Problems on a Designed Binder and a Transposase-Domain Target

The target is the Mutator-like transposase domain-containing protein from Rhipicephalus, and the sequence shown may be one domain of it.

Target sequence: MPDPLLQGNGIIDMEILSSVFAMLTCPECKNTSLTLEKCSQRGISFSYAVVCGACAYVHSFESSKKTGSSIENNLRLVYAMRQLGKGCSGAVTLAKVMNLPPPP

Starting binder, a minibinder of 84 residues: GIEVYINGEKRILKQGSILHIIINSKRKLSDYEVERIARKVSDRERKRHEKVYGKKVRLRKVSQKPLPADGYYQYNVAYRLEIQ

Folding the sequences together gives this model.
Amino acid sequence: MPDPLLQGNGIIDMEILSSVFAMLTCPECKNTSLTLEKCSQRGISFSYAVVCGACAYVHSFESSKKTGSSIENNLRLVYAMRQLGKGCSGAVTLAKVMNLPPPP
Amino acid sequence: GIEVYINGEKRILKQGSILHIIINSKRKLSDYEVERIARKVSDRERKRHEKVYGKKVRLRKVSQKPLPADGYYQYNVAYRLEIQ
Repeated sequence: MPDPLLQGNGIIDMEILSSVFAMLTCPECKNTSLTLEKCSQRGISFSYAVVCGACAYVHSFESSKKTGSSIENNLRLVYAMRQLGKGCSGAVTLAKVMNLPPPP
Repeated sequence: GIEVYINGEKRILKQGSILHIIINSKRKLSDYEVERIARKVSDRERKRHEKVYGKKVRLRKVSQKPLPADGYYQYNVAYRLEIQ
């Protein structure tokens, strides 16, 4: 059951999040060897994997929910630009300033 | 297309640690195809580590499995690094 306080999107520095995983124990081998690995980019979203450096444990996830086959946060960015009266150059500028990957 | 990621990009893994290879694909891959892709990457990483350690290195496969994914196919191959 999702906690209402954890619904929606937040902005998190990936180095800070990575340091949190480094403090956790692996569910399989119990070593403190978890790392967060960034995988494929899909617009402003990424695929991630939590891997254990001491055993074969791996858990992958996406940084955005999907709406149908589309990545929700990419759609939200497009919609936000339209609401602000900006085109794709506006989205590129926002991503650059916020140190996000280039938009879709 | 096929995309490949590793947990050691530009890092040197220590004796006994695990090299994880993650493969993302738009089409389903056979176990043979997954293993072939992973072997190319692991051979490159073995040679890179041999240069750094100045010793022979073995990468011993310990796991190969599909991972849950939505809208694409994802695989993990894991190798243990052993300095000879």

The structures and all the effects below are computed by a structure prediction model, and no experiment has confirmed them.

In strand 1 of the binder, Y5 packs on the target's C39 and S40. In strand 2 of the binder, I22 packs on the target's C39. Determine whether the variant with Y5F and I22L retains, exceeds, or falls short of the predicted binding of the starting design, which is the first incumbent.

Exceeds it, according to the model. F5 keeps the same neighbors, while L22 now packs on the target's A49. Elsewhere, the binder's E3 gains a hydrogen bond to the target's S40, and its N24 adds one to S47 beside the one it has to S40. Both new side chains are oily and suit close packing, which may help, but the mutations arrive together and neither earns the credit alone. The new incumbent carries F5 and L22.

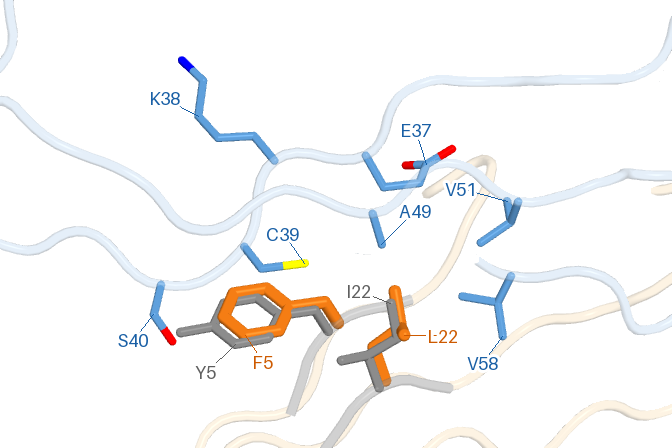
Y5F and I22L in close-up, with the old side chains gray, the new ones orange and the target's residues, among them C39, S40 and A49, blue. Only one of the repeated predictions is pictured each time, with dashes for its possible hydrogen bonds; some don't hold up in repeat predictions, and the text doesn't count them.

The next step combines L22R, N24Y and A78L. In the incumbent, L22 packs on the target's A49, N24 hydrogen-bonds to the target's S40 and S47, and A78, in strand 4 of the binder, packs on the target's A56. Could you be kind and say whether after these mutations the binder attaches to the target better than before?

No, it is predicted to attach far less well. R22 lies against the target's E37 and A49, Y24 packs on C39 without either hydrogen bond, and L78 still packs on A56. The binder's N76 also loses its packing on the target's V58. Putting a charged side chain where an oily one met A49 is a likely cost, though the step doesn't isolate it. The incumbent stays.

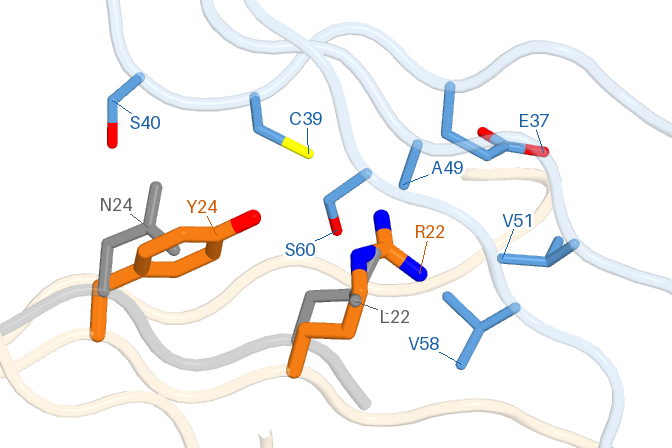
L22R and N24Y in close-up, with the target's E37, C39, S40 and A49 among the residues drawn.

Now take F5W with N7F. F5 packs on the target's C39 and S40, and N7, in a loop of the binder, packs on the target's E37. Would this pair hurt how the binder sticks to the target?

Yes, it's predicted to hurt. W5 keeps its neighbors, and F7 spreads over the target's E37, C39, A49 and V51. Meanwhile the binder's L22 lets go of A49, and N24 loses its hydrogen bond to S47. The added bulk may be crowding those neighbors, so that more contact at one position costs contact at others. Neither mutation is kept.

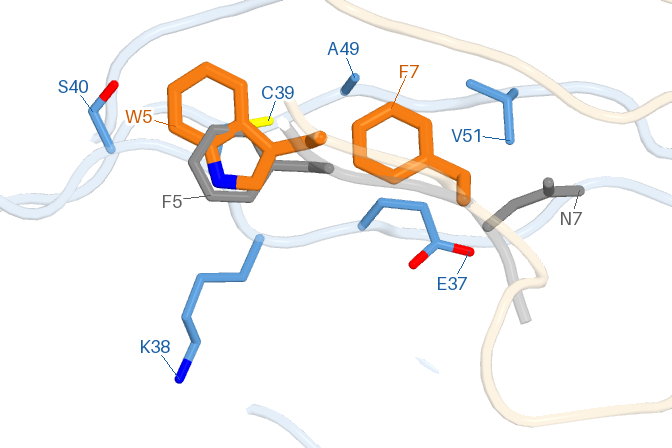
N7F and F5W in close-up, with the target's E37, C39, A49 and V51 among the residues drawn.

Consider E3L, I18Q and L67P together. E3, in strand 1, hydrogen-bonds to the target's S40. I18, in strand 2, pairs backbone to backbone with the target's G53 and packs on G53, A54 and C55. L67, in a binder loop, packs on the target's V58. Would the three likely compromise the hold of the binder on the target?

Yes, likely compromising it severely, by prediction. The model settles on no reliable placement for the variant, so its new contacts can't be read. Replacing oily I18 with polar glutamine may be part of the trouble, but the three changes can't be separated. The incumbent is unchanged.

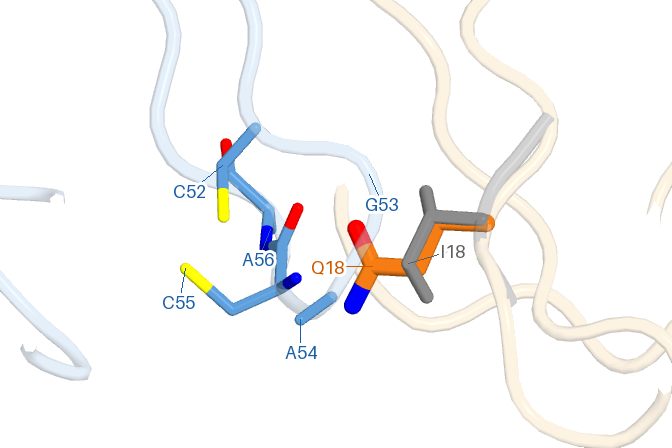
I18Q laid onto the earlier design's pose, with the target's C52, G53, A54, C55 and A56 drawn.

The next pair is I6H and R80V. I6, in strand 1 of the binder, only grazes the target's E37, and R80, in strand 4, only grazes the target's A54. Determine whether the variant retains, exceeds, or falls short of the predicted binding of the incumbent.

Retains it, or very nearly, in the model. H6 still grazes E37, and V80 has no lasting contact with the target. Both positions had little contact to lose, which probably explains the small effect. With no gain to show, the pair is not carried forward.

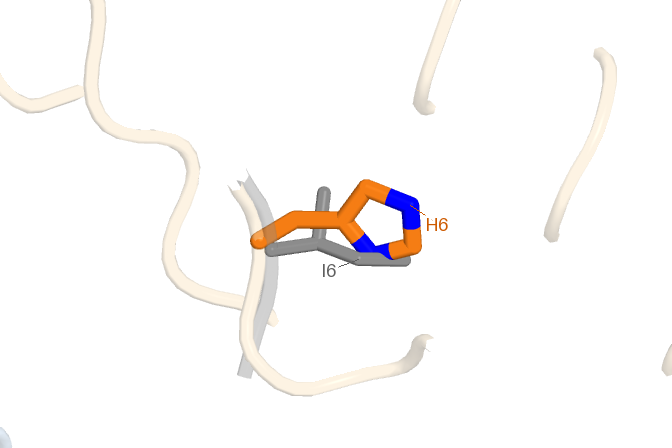
I6H in close-up, with no target residue close enough to be drawn.

F5M, D70Q and N76M come next. F5 packs on the target's C39 and S40, D70 uses its backbone to hydrogen-bond to the target's K66 from a binder loop, and N76, in strand 4, packs on the target's V58. Could you be kind and say whether the binder then attaches to the target better than before?

No, the model expects it to attach far less well. M5 packs on the target's E37 and C39 but leaves S40. Q70 keeps the backbone hydrogen bond, M76 still packs on V58, and the binder's L22 loses A49. Methionine lacks the aromatic ring of F5, a plausible weakness here, though two other mutations share the blame. All three are dropped.

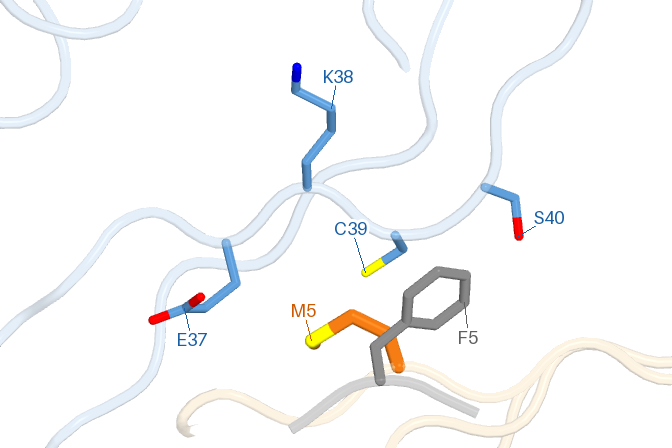
F5M in close-up, with the target's E37, K38, C39 and S40 drawn.

Suppose F5Q is joined by Y72N. F5 has its usual place on the target's C39 and S40, while Y72, in a binder loop, both packs on and hydrogen-bonds to the target's E62. Would the pair hurt how this binder sticks to the target?

Yes, it's predicted to hurt. Q5 packs only on C39, and N72 leaves E62 for a slight brush with the target's S40 and R42. The binder's N24 trades its two hydrogen bonds for packing on S40, and A78 loses A56. L22 gains packing on the target's E37, and D70 on K66. Two aromatic rings give way to polar side chains without rings, a likely reason for the loss. The incumbent holds its place.

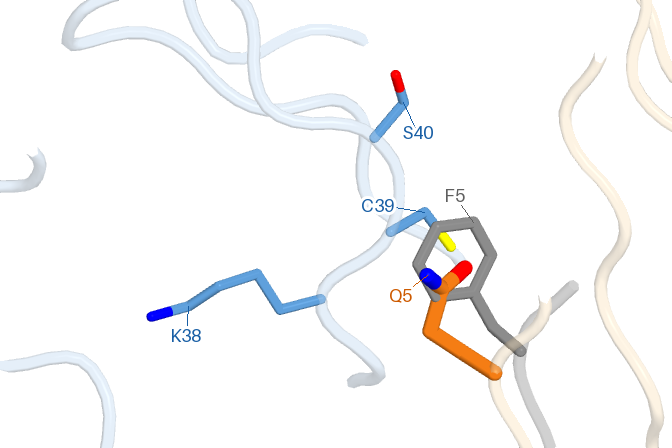
F5Q in close-up, with the target's K38, C39 and S40 drawn.

Another step makes E3R, G8I and Q74N. E3 hydrogen-bonds to the target's S40, G8 sits in a loop and just grazes the target's E37, and Q74, in strand 4, hydrogen-bonds to the target's S60. Would these mutations likely compromise the hold of the binder on the target?

Yes, likely compromising it, in the model's view. R3 and I8 make no lasting contact, and N74 bonds to the target's S47 instead of S60. The binder's F5 swaps S40 for K38, and N24 loses both hydrogen bonds, while L22 gains E37 and L67 gains S60. Asparagine is shorter than glutamine, which may be why S60 is lost. The incumbent is kept.

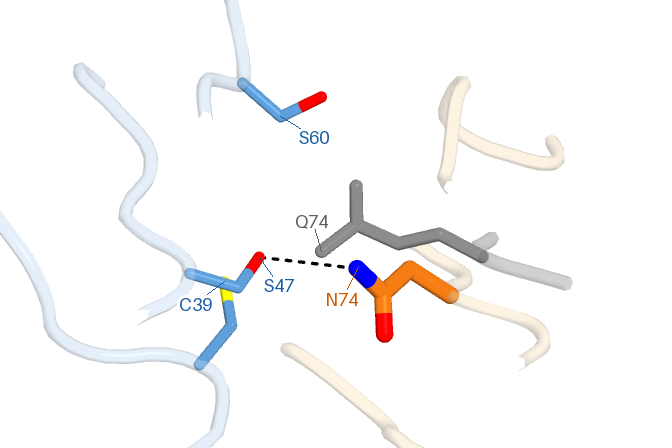
Q74N in close-up, with the target's C39, S47 and S60 drawn.

N7H, D70H and Q74E are tried at once. N7 packs on the target's E37, D70 holds K66 through its backbone, and Q74 hydrogen-bonds to the target's S60. Determine whether the variant retains, exceeds, or falls short of the predicted binding of the incumbent.

Falls far short of it, by prediction. Yet H7 hydrogen-bonds to the target's T35 and E37 and packs on T35, E37 and V51. H70 keeps the backbone bond to K66, and E74 keeps the bond to S60. The contacts don't explain this result, and it is best left unexplained. None of the three is retained.

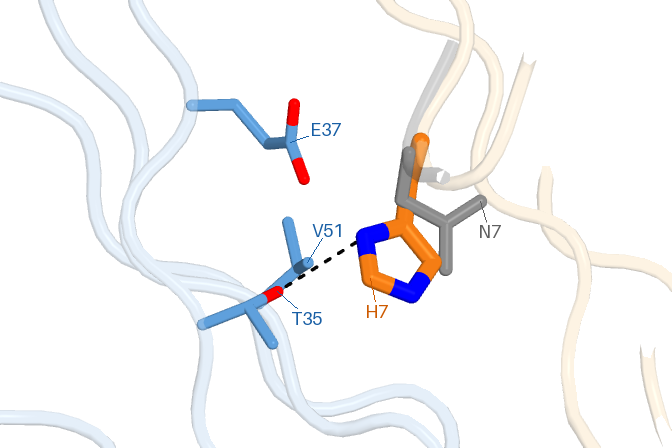
N7H in close-up, with the target's T35, E37 and V51 drawn.

Pair F5E with Y72W. F5 packs on the target's C39 and S40, and Y72 packs on and hydrogen-bonds to the target's E62. Could you be kind and say whether the binder attaches to the target better than before?

No, it is expected to attach less well. E5 packs only on C39, and W72 moves from E62 to the target's R42. The binder's L22 gains packing on E37, while N24 gives up both hydrogen bonds to pack on S40. A charged side chain probably suits the place of F5's ring poorly, but Y72W may contribute too. The incumbent stands.

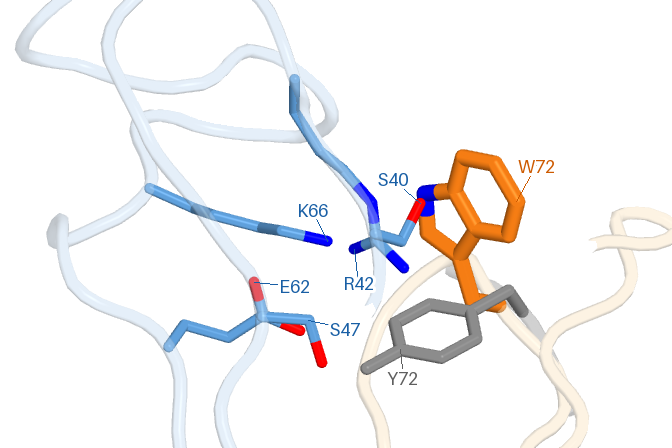
Y72W in close-up, with the target's R42, E62 and K66 among the residues drawn.

Next are E3Y, I6H and S63Y. E3 hydrogen-bonds to the target's S40, I6 grazes the target's E37, and S63, in strand 3 of the binder, grazes the target's A56. Would they hurt how this binder sticks to the target?

Yes, they are predicted to hurt it badly. Y3 and H6 have no lasting contact, though Y63 packs on A56. The binder's H20 and L22 newly touch the target's V58, and N76's side chain bonds to the backbone of A56. Against that, L22 loses A49 and N24 loses both hydrogen bonds. Since I6H did little harm beside R80V, suspicion leans toward E3Y and S63Y, without separating them. The incumbent goes on as it was.

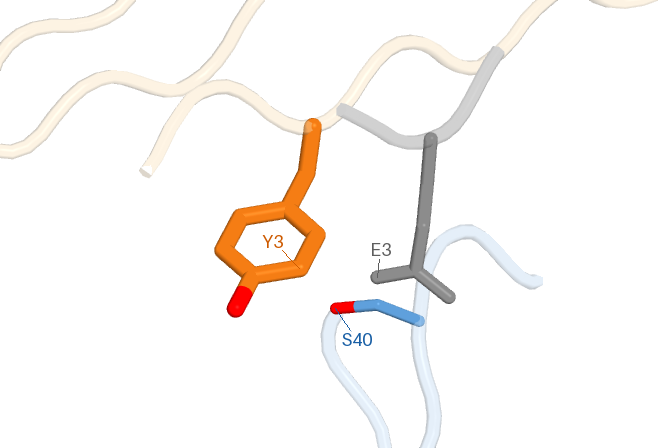
E3Y in close-up, with the target's S40 drawn.

Two mutations follow, E3K and L67A. E3 hydrogen-bonds to the target's S40, and L67 packs on the target's V58. Would they likely compromise the hold of the binder on the target?

Yes, the model has them compromising it. K3 merely grazes S40 and A67 merely grazes V58. The binder's L22 also loses A49, and N24 loses its bond to S47. Alanine is much smaller than leucine, which may leave V58 poorly covered, though E3K could matter as much. Neither is adopted.

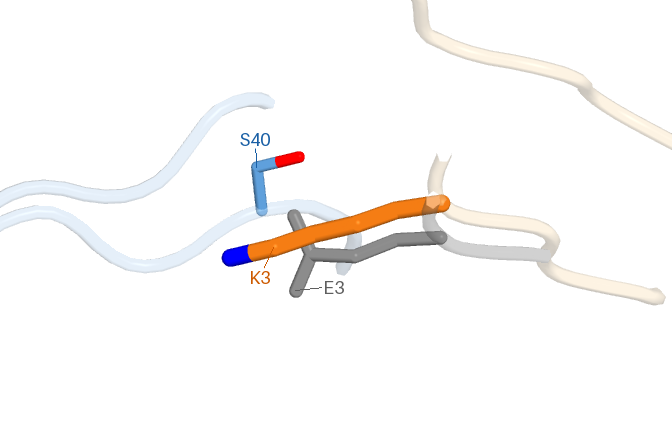
E3K in close-up, with the target's S40 drawn.

Now F5Y, N24F and Y72F are made together. F5 packs on the target's C39 and S40, N24 hydrogen-bonds to the target's S40 and S47, and Y72 packs on and hydrogen-bonds to the target's E62. Determine whether the variant retains, exceeds, or falls short of the predicted binding of the incumbent.

Exceeds it, by the model's reckoning. Y5, the starting design's residue again, keeps the same neighbors. F24 gives up hydrogen bonds but packs on the target's C39, S40 and S47, and F72 packs on R42 and E62 without its former bond. Aromatic packing may repay the lost polar contacts, though no single mutation can be credited. The new incumbent carries Y5, L22, F24 and F72.

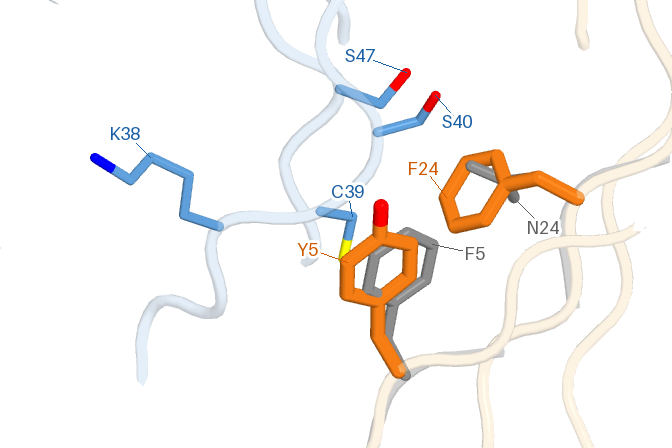
N24F and F5Y in close-up, with the target's K38, C39, S40 and S47 drawn.

The following step brings L67M, F72R and A78W. L67 packs on the target's V58, F72 on the target's R42 and E62, and A78 on the target's A56. Could you be kind and say whether the binder attaches to the target better than before?

No, far less well, if the prediction holds. The variant has no trustworthy placement, so there are no new contacts to describe. F72R would bring a positive charge near the target's R42, and like charges repel, which is one possible cause among three mutations. The incumbent remains.

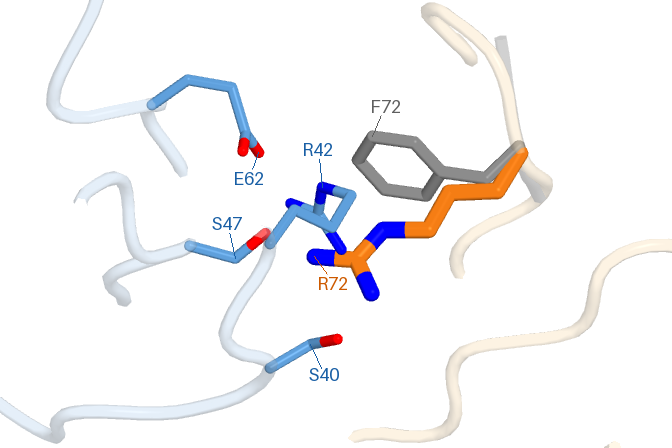
F72R laid onto the earlier design's pose, with the target's S40, R42, S47 and E62 drawn.

Try I18V, S63K and N76E. I18 pairs with the backbone of the target's G53 and packs on G53, A54 and C55; S63 grazes the target's A56; N76 packs on the target's V58. Would these hurt how this binder sticks to the target?

Yes, they're predicted to hurt it badly. V18 keeps every contact of I18, K63's side chain bonds to the backbone of A56 and packs there, and R80's side chain gains a bond to the backbone of A54. E76 still packs on V58, but the binder's L22 loses A49 and A78 loses A56. A charged glutamate against oily V58 may be unfavorable, yet the contacts explain the size of the drop only in part. The incumbent is untouched.

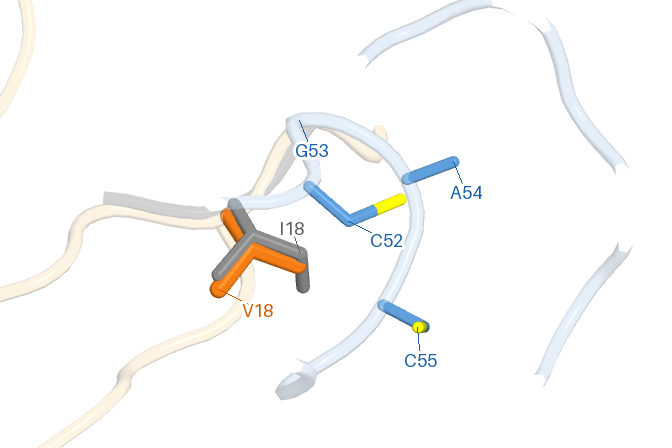
I18V in close-up, with the target's C52, G53, A54 and C55 drawn.

L22Y, F72H and Q74H form another step. L22 packs on the target's C39 and A49, F72 on the target's R42 and E62, and Q74 hydrogen-bonds to the target's S60. Would they likely compromise the hold of the binder on the target?

Yes, likely compromising it heavily, on the model's evidence. Y22 packs on the target's C39, A49 and V51, and H72 hydrogen-bonds to R42 but no longer packs there or on E62. H74 only grazes S60. New contacts appear, a salt bridge from the binder's E3 to R42 and a bond from R80's side chain to the backbone of A54, but they evidently don't compensate. The greater bulk of Y22 may strain the fit. None is kept.

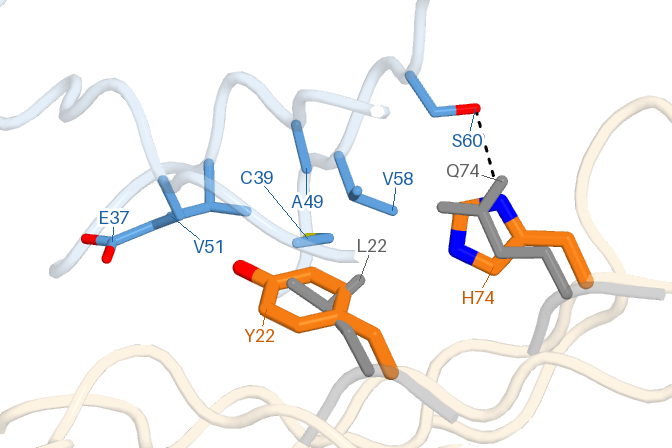
L22Y and Q74H in close-up, with the target's C39, A49, V51 and S60 among the residues drawn.

Take L22F, F24Q and N76L. L22 packs on the target's C39 and A49, F24 on the target's C39, S40 and S47, and N76 on the target's V58. Determine whether the variant retains, exceeds, or falls short of the predicted binding of the incumbent.

Falls far short of it, as modelled. The prediction is too uncertain about the variant's placement to show new contacts. F24Q exchanges an aromatic ring for a polar chain, a plausible loss, but L22F and N76L are equally open to blame. The incumbent persists.

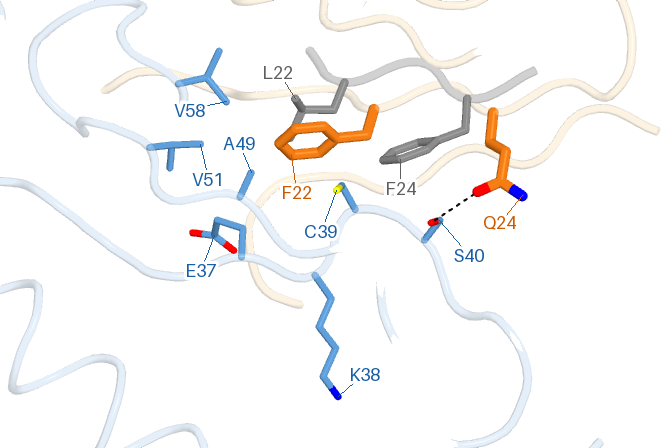
L22F and F24Q in close-up, with the target's C39, S40, A49 and V51 among the residues drawn.

H20R and F24R are paired next. H20, in strand 2, packs on the target's V51 and A56, and its side chain hydrogen-bonds to the backbone of C52 and C55. F24 packs on the target's C39, S40 and S47. Could you be kind and say whether the binder attaches to the target better than before?

No, the forecast is that it attaches far less well. Again the pose is too doubtful to read. Both mutations put a long, charged side chain in place of an aromatic ring, which may suit neither spot. The incumbent is retained.

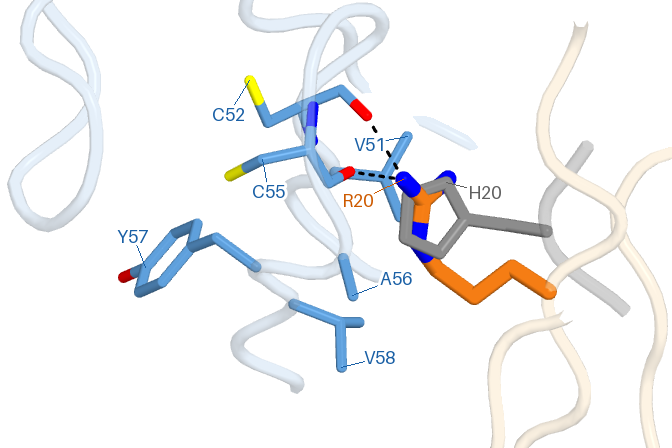
H20R in close-up, with the target's V51, C52, C55 and A56 among the residues drawn.

Finally, E3A, N7Q and A78L. E3 hydrogen-bonds to the target's S40, N7 packs on the target's E37, and A78 packs on the target's A56. Would they hurt how this binder sticks to the target?

Yes, they're predicted to hurt it badly. No dependable placement emerges, so the new contacts are unknown. Alanine's side chain can't form the hydrogen bond that E3 makes to S40, a likely loss, though the other two mutations may matter as much. The incumbent doesn't change.

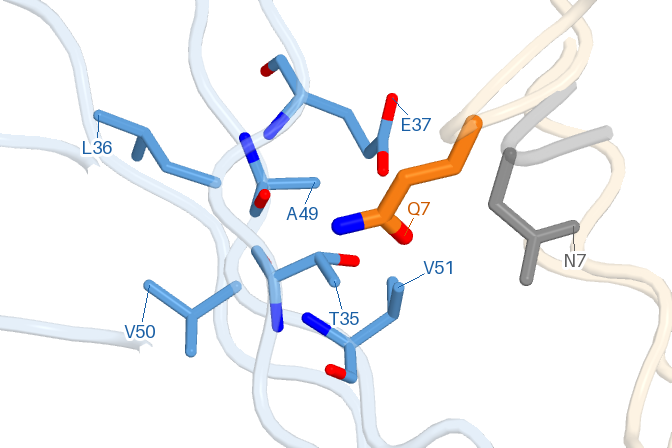
N7Q laid onto the earlier design's pose, with the target's T35, E37, A49 and V51 among the residues drawn.

The best design overall is therefore the one made by F5Y, N24F and Y72F. It differs from the starting binder by I22L, N24F and Y72F, and it is predicted to bind better than that start.

Final binder: GIEVYINGEKRILKQGSILHILIFSKRKLSDYEVERIARKVSDRERKRHEKVYGKKVRLRKVSQKPLPADGFYQYNVAYRLEIQ

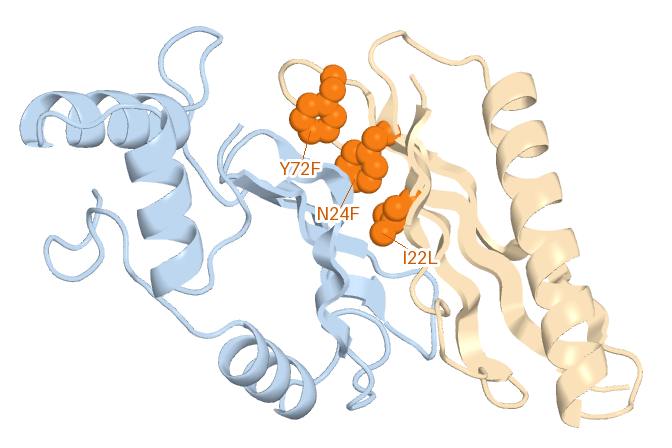
The whole final complex, with the target pale blue, the binder pale orange and the side chains that differ from the start as orange spheres.

What does this target want from a binder? Around its C39, S40, A49 and S47, the predictions favor an aromatic Y or F at binder position 5, leucine at 22 and phenylalanine at 24. W, M, Q and E at 5 all appear in losing steps, as do R, Y and F at 22. At 24, asparagine also served in an earlier incumbent, while Y, Q and R came with large predicted losses. At 72, beside the target's R42 and E62, Y and then F were carried forward; N, W, R and H were not.

The other contacts favor keeping what is there: E3 for the target's S40, N7 and the positive R11 for E37, I18 along G53 to C55, H20 for V51, A56 and the backbone of C52 and C55, L67 and N76 for V58, Q74 for S60, and small A78 for A56. R11 was never varied, so its value rests on its salt bridge alone. D70 holds K66 through its backbone, and that bond survived changes of side chain even in designs that lost.

Avoid charge where oily or aromatic side chains pack, and avoid judging a mutation by its new contacts alone, since several losing variants gained some. Positions 6 and 80 look tolerant when changed together. Most mutations were tried in company, so these remain leanings of the model, not proven rules for each residue.